Designing a minibinder against a response regulatory domain

A protein surface that mixes greasy side chains with charged ones poses a double problem: a partner must cover the hydrophobic atoms without stranding a charge away from water. The site considered here, on a response regulatory domain-containing protein from Alphaproteobacteria, is such a surface, with methionines, a leucine and a phenylalanine among acidic residues and arginines.

The target sequence is: MTDAPSHQGLRIFAVEDESLVAMQLEDILDDLGCVVAGFAMRIDRAQDMLDAKPAIDAAILDMNIAGTKVYPVAERLRGMGIPIVFATGYGLDGIDPEWRVYPVLQKPYTTEQIARALSQTLVLTNK

The starting binder, a helical protein of 65 residues, is: SLPEDESYLAQGYQEMFDVVMTVPDKKEAKEIALRIFEKYEAKIKDEVLREKLERFLKMVLPNLQ

This is the structural model for those sequences.
């Protein structure tokens, strides 16, 4: 088993509206050797960033962004064929059934949990 | 690390997030983000936490081009 970052060079798009969680996620992604392709705090900003058609290998989406579900962004990413990981602070049973196919993490999460979820969603999305 | 250093790091992250999202001119947003970085780098004594702040700045700046 290698000690090298298992996700070296993966371009990650993230949506998160809490600065402390964003700080933790940035640290995790750095530890994994990932590259941040975009980091949005609001759904409308996420949509604007996606309009530029950035190169994205996977996305990590907090379920609630400023009181609104992240589903419009998730729908767009799925339409683009981009693997998704969801994160939630409230519990896993509040996720609409069509989205339960994707890995879901309970916050707070660890580096190992993010790494596993990324590996899972990459396999699921035929990447 | 000192508890106040952790608080300053979190404040620096939040202020940089706020500027990126609320200042429409990307050049102006970049200048403000750099000043926020300098403000909190000066307050943080722990070298590891200063490096984390710098990495965060470097993550944000490409989105202001």
């Amino acid at each position: 088993m290698t000690d090298a970052p298992s996700h070296q060079g993966l371009r990650i798009f993230a949506v998160e509206d809490e600065s402390l969680v964003a700080m933790q996620l940035e640290d995790i992604l750095d530890d994994l050797g990932c590259v941040v392709a975009g980091f949005a705090m609001r759904i409308d900003r996420a949509q604007d960033m996606l309009d530029a058609k950035p190169a994205i290998d996977a996305a990590i989406l907090d379920m609630n962004i400023a009181g609104t579900k992240v589903y419009p962004v998730a729908e767009r990413l799925r339409g683009m064929g981009i693997p998704i990981v969801f994160a939630t602070g409230y519990g896993l049973d509040g996720i609409d059934p069509e989205w339960r196919v994707y890995p879901v993490l309970q916050k707070p999460y660890t580096t190992e949990q993010i790494a596993r979820a990324l590996s899972q969603t990459l396999v699921l999305t035929n990447k | 690390s000192l508890p106040e250093d952790e608080s300053y790091l979190a404040q620096g992250y939040q202020e940089m997030f706020d500027v990126v999202m609320t200042v429409p001119d990307k050049k102006e947003a970049k200048e403000i983000a750099l000043r926020i970085f300098e403000k909190y780098e000066a307050k943080i004594k722990d070298e590891v936490l200063r490096e984390k702040l710098e990495r965060f700045l470097k993550m944000v700046l490409p989105n202001l081009q």

All structures and outcomes here are computed rather than measured, so read each effect on binding as a prediction. Each variant is made from the best design so far, beginning with a binder that cannot be placed reliably on the target.

Introducing alanine 29 to glycine into the binder's second helix greatly raises its predicted affinity. The binder now has a credible placement, yet Gly29 makes no lasting contact with the target. Removing a methyl group may change how the helices fit together, but the contacts do not explain the gain. Gly29 is carried forward.

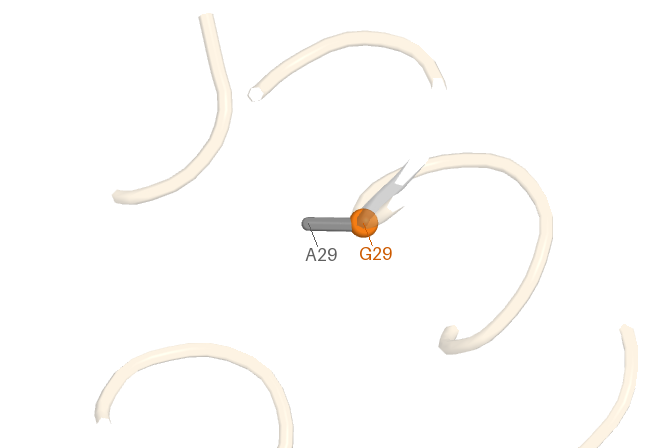
Alanine 29 to glycine, with the old binder overlaid on the new pose, the old side chain gray and the new orange; target residues, blue in close-ups, are too distant to appear. Throughout, dashed lines are the polar contacts of just the one model drawn; the discussion ignores those that don't recur across predictions.

Next is asparagine 63 to glutamate, in the third helix, and the result is a far looser predicted binder than the best design so far. Asn63 hydrogen-bonds to the backbone of target Phe39 and Met41 and rests against Ala40, Met41 and Arg45. With glutamate, no dependable complex emerges. An amide can both donate and accept hydrogen bonds, whereas a carboxylate only accepts, which probably spoils the pairing. Asn63 stays.

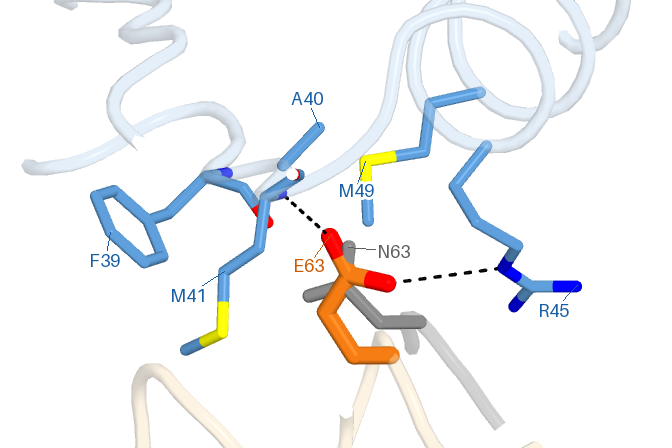
Asparagine 63 to glutamate, with target Phe39, Ala40, Met41, Arg45 and Met49.

With methionine 21 to tyrosine, in the first helix, predicted binding goes down. Met21 lies against target Asp17, Met41 and Arg42. Tyrosine still touches Arg42 and adds a hydrogen bond to the Met41 backbone, but gives up the other packing. The new bond apparently cannot repay the lost fit of a flexible side chain, and Met21 is retained.

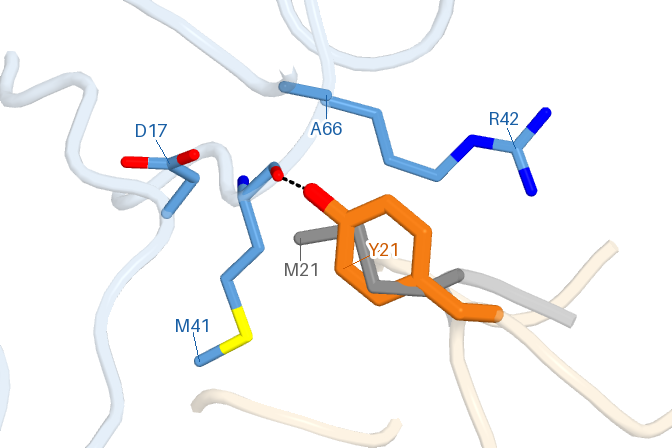
Methionine 21 to tyrosine, with target Asp17, Met41, Arg42 and Ala66.

The variant combining glutamine 14 to arginine, phenylalanine 56 to asparagine and methionine 59 to glutamine is predicted to bind far less tightly. Beforehand, Gln14 in the first helix hydrogen-bonds to target Ser19, while in the third helix Phe56 covers target Met41 and Met59 meets target Glu26 and Phe39. The variant has no reliable placement and is dropped. Making two hydrophobic side chains polar is a plausible cause, though no substitution can be singled out.

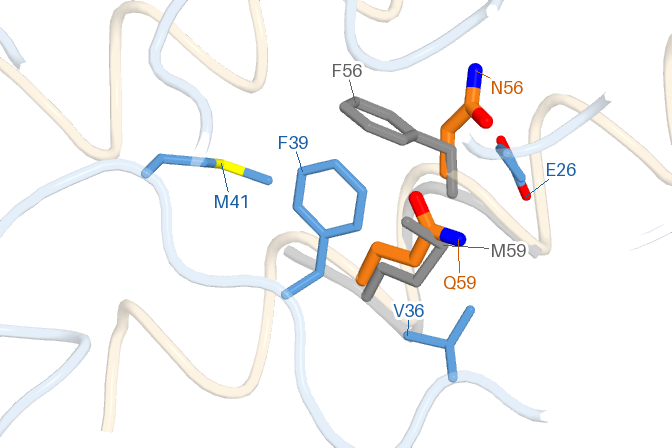
Methionine 59 to glutamine and phenylalanine 56 to asparagine, overlaid on the earlier pose, with target Glu26, Val36, Phe39 and Met41.

Relative to the best design so far, methionine 59 to phenylalanine strengthens the modelled association. The ring keeps the contacts with target Glu26 and Phe39 and also reaches Val36, while binder Gln65 comes to touch target Arg42. A broader side chain seems to cover this partly hydrophobic patch more fully. Phe59 is carried forward alongside Gly29.

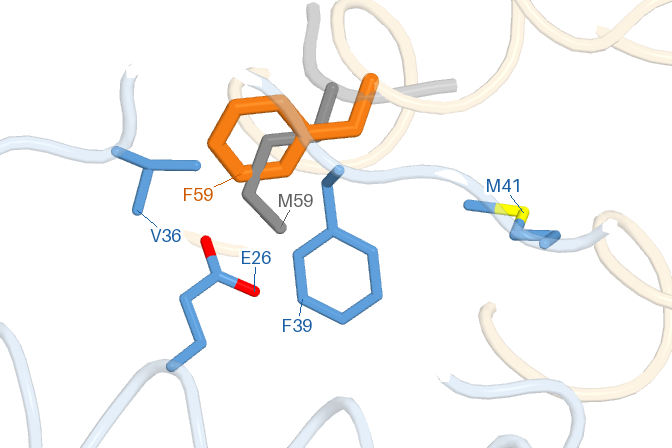
Methionine 59 to phenylalanine, with target Glu26, Val36, Phe39 and Met41.

Introducing arginine 55 to glycine into the third helix sharply lowers predicted affinity. Arg55 lies along target Glu26 and forms salt bridges with Glu26 and Asp30; without it, the binder's position becomes uncertain. Glycine removes the charge and also tends to destabilize helices, so either effect could contribute. Arg55 stays.

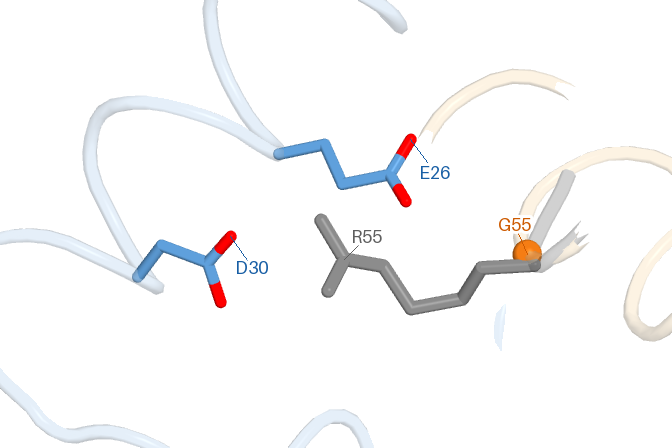
Arginine 55 to glycine, overlaid on the earlier pose, with target Glu26 and Asp30.

Glutamate 4 to arginine, lysine 58 to arginine and phenylalanine 59 to isoleucine are evaluated together, and give a much looser predicted binder. Positions 4 and 58, in the first and third helices, have no persistent target contact before or after. Ile59 touches target Glu26 and Phe39 but not Val36. In the first helix, Ala10 leaves target Met23 and Tyr13 loses its hydrogen bond to target Glu26. The contacts point toward position 59 without isolating it, and the set is discarded.

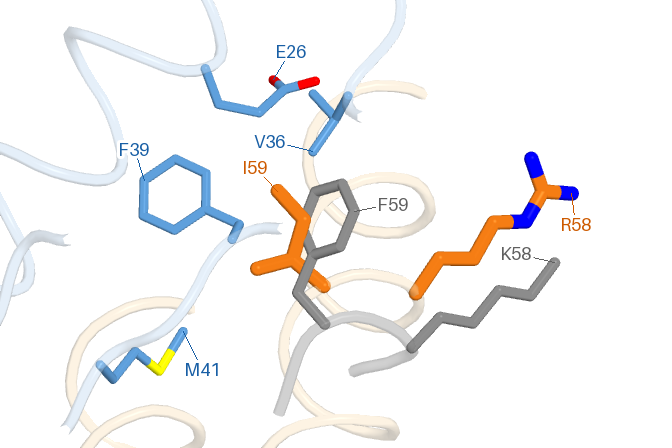
Phenylalanine 59 to isoleucine and lysine 58 to arginine, with target Glu26, Val36, Phe39 and Met41.

With phenylalanine 59 to isoleucine alone, predicted binding falls steeply. The same contacts disappear, and binder Gln14 no longer packs against target Ser19, although binder Lys52 now touches target Asp27. This substitution is therefore enough to cause a large loss. In this setting the smaller, branched side chain appears to disturb the seating of the first helix, and Phe59 stays.

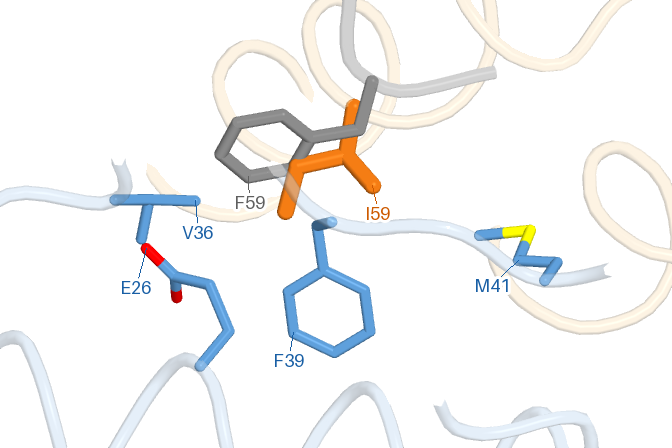
Phenylalanine 59 to isoleucine, with target Glu26, Val36, Phe39 and Met41.

The variant carrying alanine 10 to valine, phenylalanine 17 to threonine and phenylalanine 59 to isoleucine is predicted to bind more tightly than the best design so far. The binder shifts on the target. In the first helix, Val10 lacks alanine's contact with target Met23, and where Phe17 spreads over target Asp17, Glu18, Ser19, Ala22 and Met41, Thr17 touches only Met41. Ile59 keeps target Glu26 and Phe39 and trades Val36 for Ala22 and Met41.

Elsewhere, binder Tyr13 exchanges its hydrogen bond to target Glu26 for packing against Ser19 and Leu20, and binder Val20 gains a backbone hydrogen bond to target Arg42. Binder Leu9 leaves target Met23, and binder Gln14 loses its bond to target Ser19. Perhaps removing the bulky Phe17 permits a seating that suits isoleucine, but the roles of positions 10 and 17 are not separated. A substitution's value can depend on its companions, and all three are carried forward.

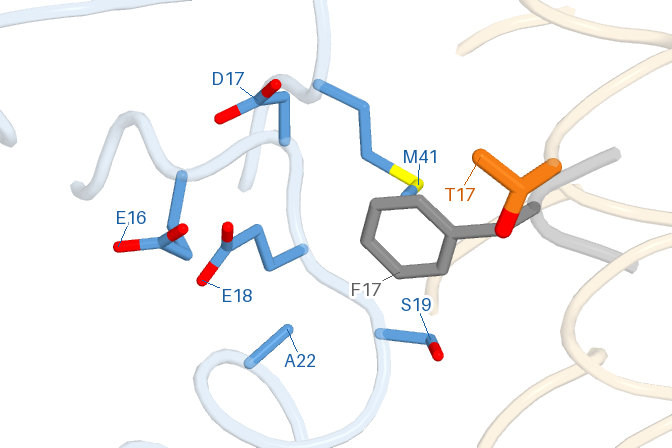
Phenylalanine 17 to threonine, with target Glu16, Asp17, Glu18, Ser19, Ala22 and Met41.

Relative to this new design, leucine 49 to methionine leaves the predicted association about the same. Neither side chain engages the target from this third-helix position. Binder Val20 gains contact with target Met41, while binder Met21 loses its backbone hydrogen bond to target Arg42, and binder Lys26 loses its contact with target Arg45 and salt bridge with Asp48. Those interactions may be dispensable or compensated. Leu49 remains.

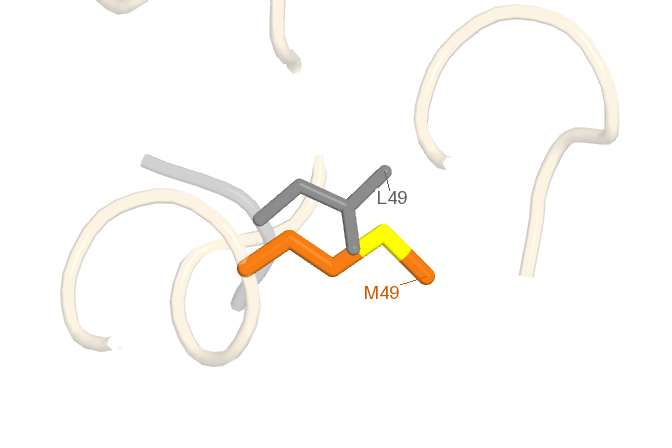
Leucine 49 to methionine, with no target residue near enough to draw.

Introducing glutamate 28 to lysine, glutamate 31 to arginine and glutamate 54 to threonine greatly lowers the computed affinity. None of these glutamates, two in the second helix and one in the third, steadily touches the target, yet the variant docks in no convincing way. The contacts offer no explanation, though the large shift toward positive charge might matter. All three glutamates stay.

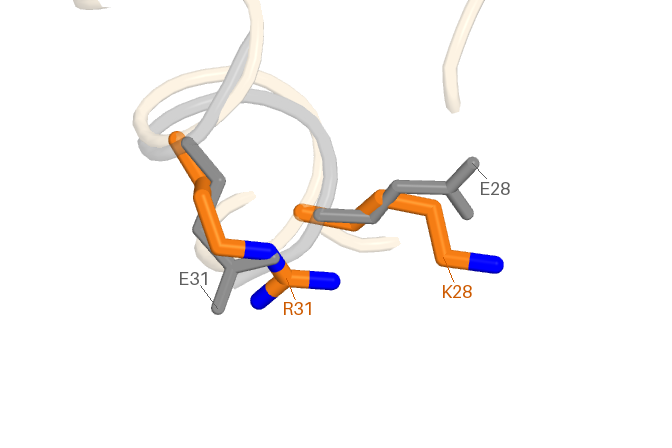
Glutamate 28 to lysine and glutamate 31 to arginine, overlaid on the earlier pose, with no target residue nearby.

Next is glutamate 38 to aspartate, which gives about as tight a predicted binder as the best design so far. This second-helix position has no regular target contact in either form, and shortening the side chain while preserving its charge seems to matter little. Glu38 is kept.

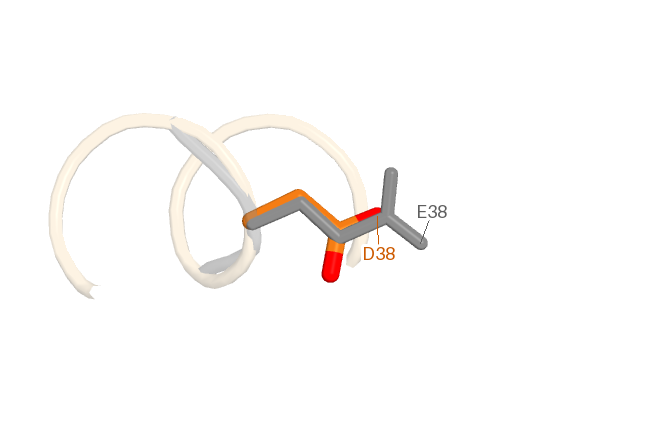
Glutamate 38 to aspartate, with no target residue close enough to show.

With tyrosine 13 to alanine, predicted binding drops a long way. The tyrosine ring lies across target Ser19, Leu20 and Met23, and the alanine variant finds no trustworthy placement. A methyl group presumably cannot cover this largely hydrophobic stretch of target helix. Tyr13 stays.

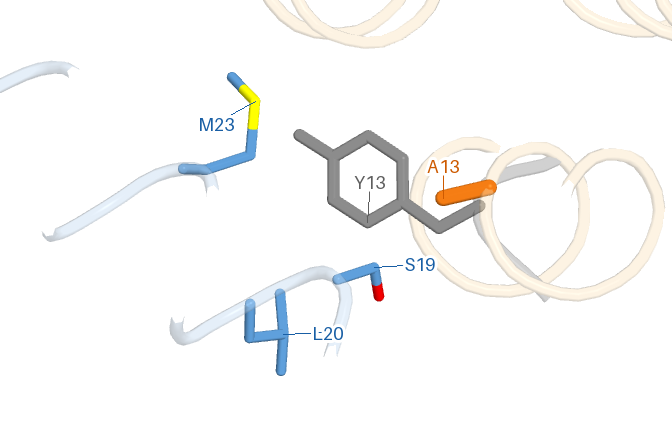
Tyrosine 13 to alanine, overlaid on the earlier pose, with target Ser19, Leu20 and Met23.

The variant with glutamate 4 to arginine, tyrosine 13 to alanine and arginine 35 to alanine is expected to bind far less tightly. Of the original residues, only Tyr13 consistently touches the target, and again no reliable complex forms. Since removing that ring is already so damaging, this result says little about the other two substitutions. None is kept.

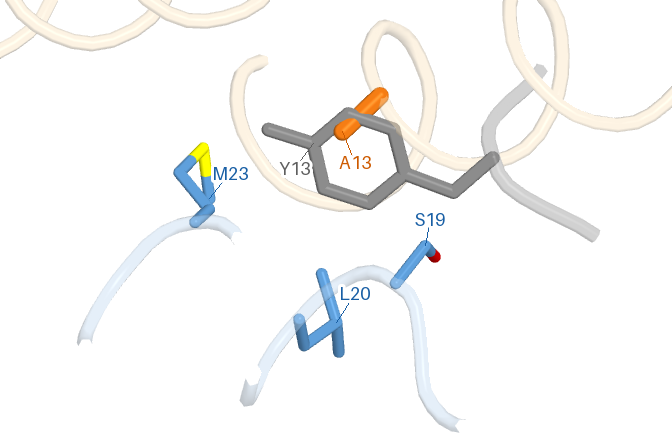
Tyrosine 13 to alanine in the combined variant, with target Ser19, Leu20 and Met23.

Relative to the best design so far, glutamate 28 to lysine alone greatly weakens the predicted association. Glu28 has no stable target contact, but reversing its charge leaves the binder's placement unresolved. This could account for the earlier loss when three glutamates change together. An effect on the binder's fold or overall charge is conceivable, though the contacts cannot tell us. Glu28 remains.

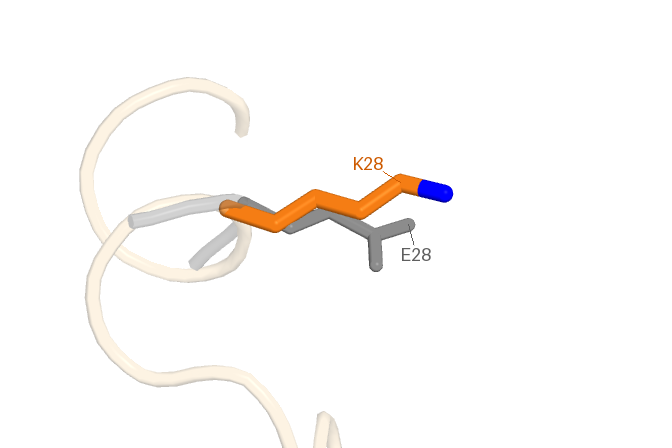
Glutamate 28 to lysine, overlaid on the earlier pose, with no target residue in range.

Introducing phenylalanine 37 to tyrosine into the second helix keeps predicted affinity roughly level. Neither ring holds a target contact. Binder Val20 gains target Met41, binder Met21 loses its backbone bond to target Arg42, and binder Lys26 leaves target Arg45. The added hydroxyl seems tolerated, but Phe37 is retained.

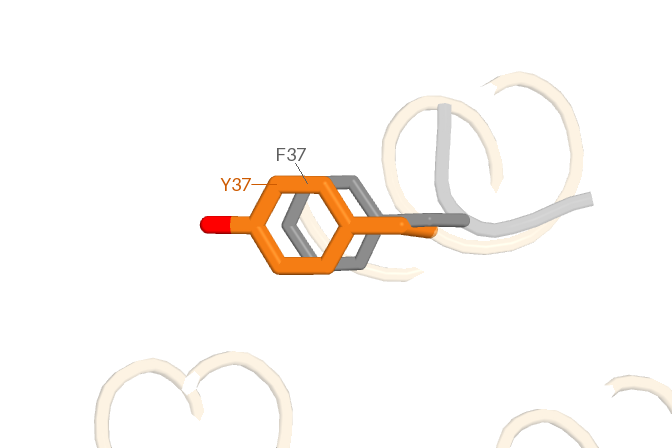
Phenylalanine 37 to tyrosine, with no target residue near enough to draw.

Arginine 35 to alanine is evaluated on its own, and yields a far looser predicted binder. Arg35, in the second helix, makes no sustained target contact, yet without it the complex cannot be modelled with confidence. It may support the binder's own structure; the interface contacts give no reason. Arg35 stays.

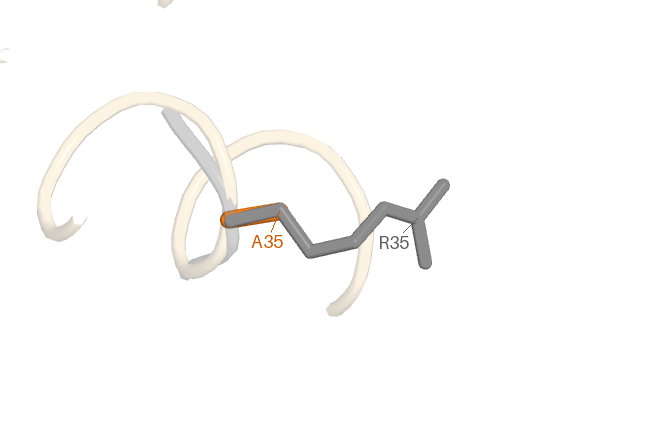
Arginine 35 to alanine, overlaid on the earlier pose, with no target residue nearby.

The best design overall carries alanine 10 to valine, phenylalanine 17 to threonine, alanine 29 to glycine and methionine 59 to isoleucine. It is predicted to bind far better than the start, with a confidently modelled interface.

Its sequence is: SLPEDESYLVQGYQEMTDVVMTVPDKKEGKEIALRIFEKYEAKIKDEVLREKLERFLKIVLPNLQ

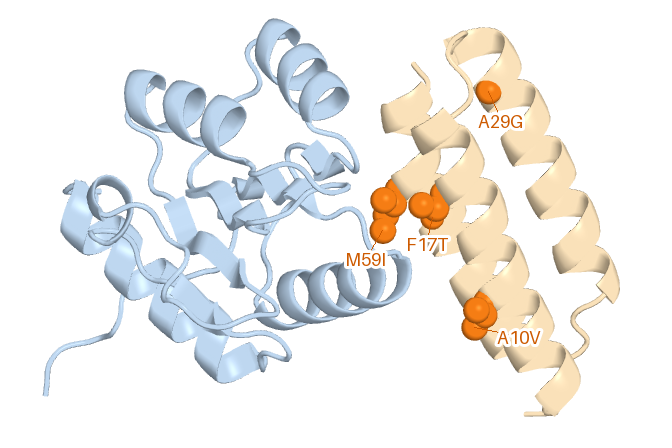
The whole final complex, with the target pale blue, the binder pale orange and side chains that differ from the start as orange spheres.

The predictions favor a binder that covers the target's hydrophobic patch with its first and third helices. That means a large ring at position 13 over target Ser19, Leu20 and Met23, a flexible methionine at 21 against target Asp17, Met41 and Arg42, and hydrophobic side chains at 56 and 59 around target Met23, Phe39 and Met41. At 59, phenylalanine is favored in the earlier seating, and isoleucine only in company with Val10 and Thr17.

Around this patch, they favor a positive Arg55 facing target Glu26 and Asp27, and an amide at 63 pairing with the backbone of target Phe39 and Met41. Binder Val20 and Met21 add backbone hydrogen bonds with target Arg42, and binder Lys26 pairs with target Asp48, though it sits near the like-charged Arg45 and its salt bridge appears expendable. The predictions argue against stripping the side chain from 13 or 55, placing tyrosine at 21 or glutamate at 63, and, less certainly, making 56 and 59 polar. They also favor keeping Glu28, Gly29 and Arg35, which matter greatly without steadily touching the target.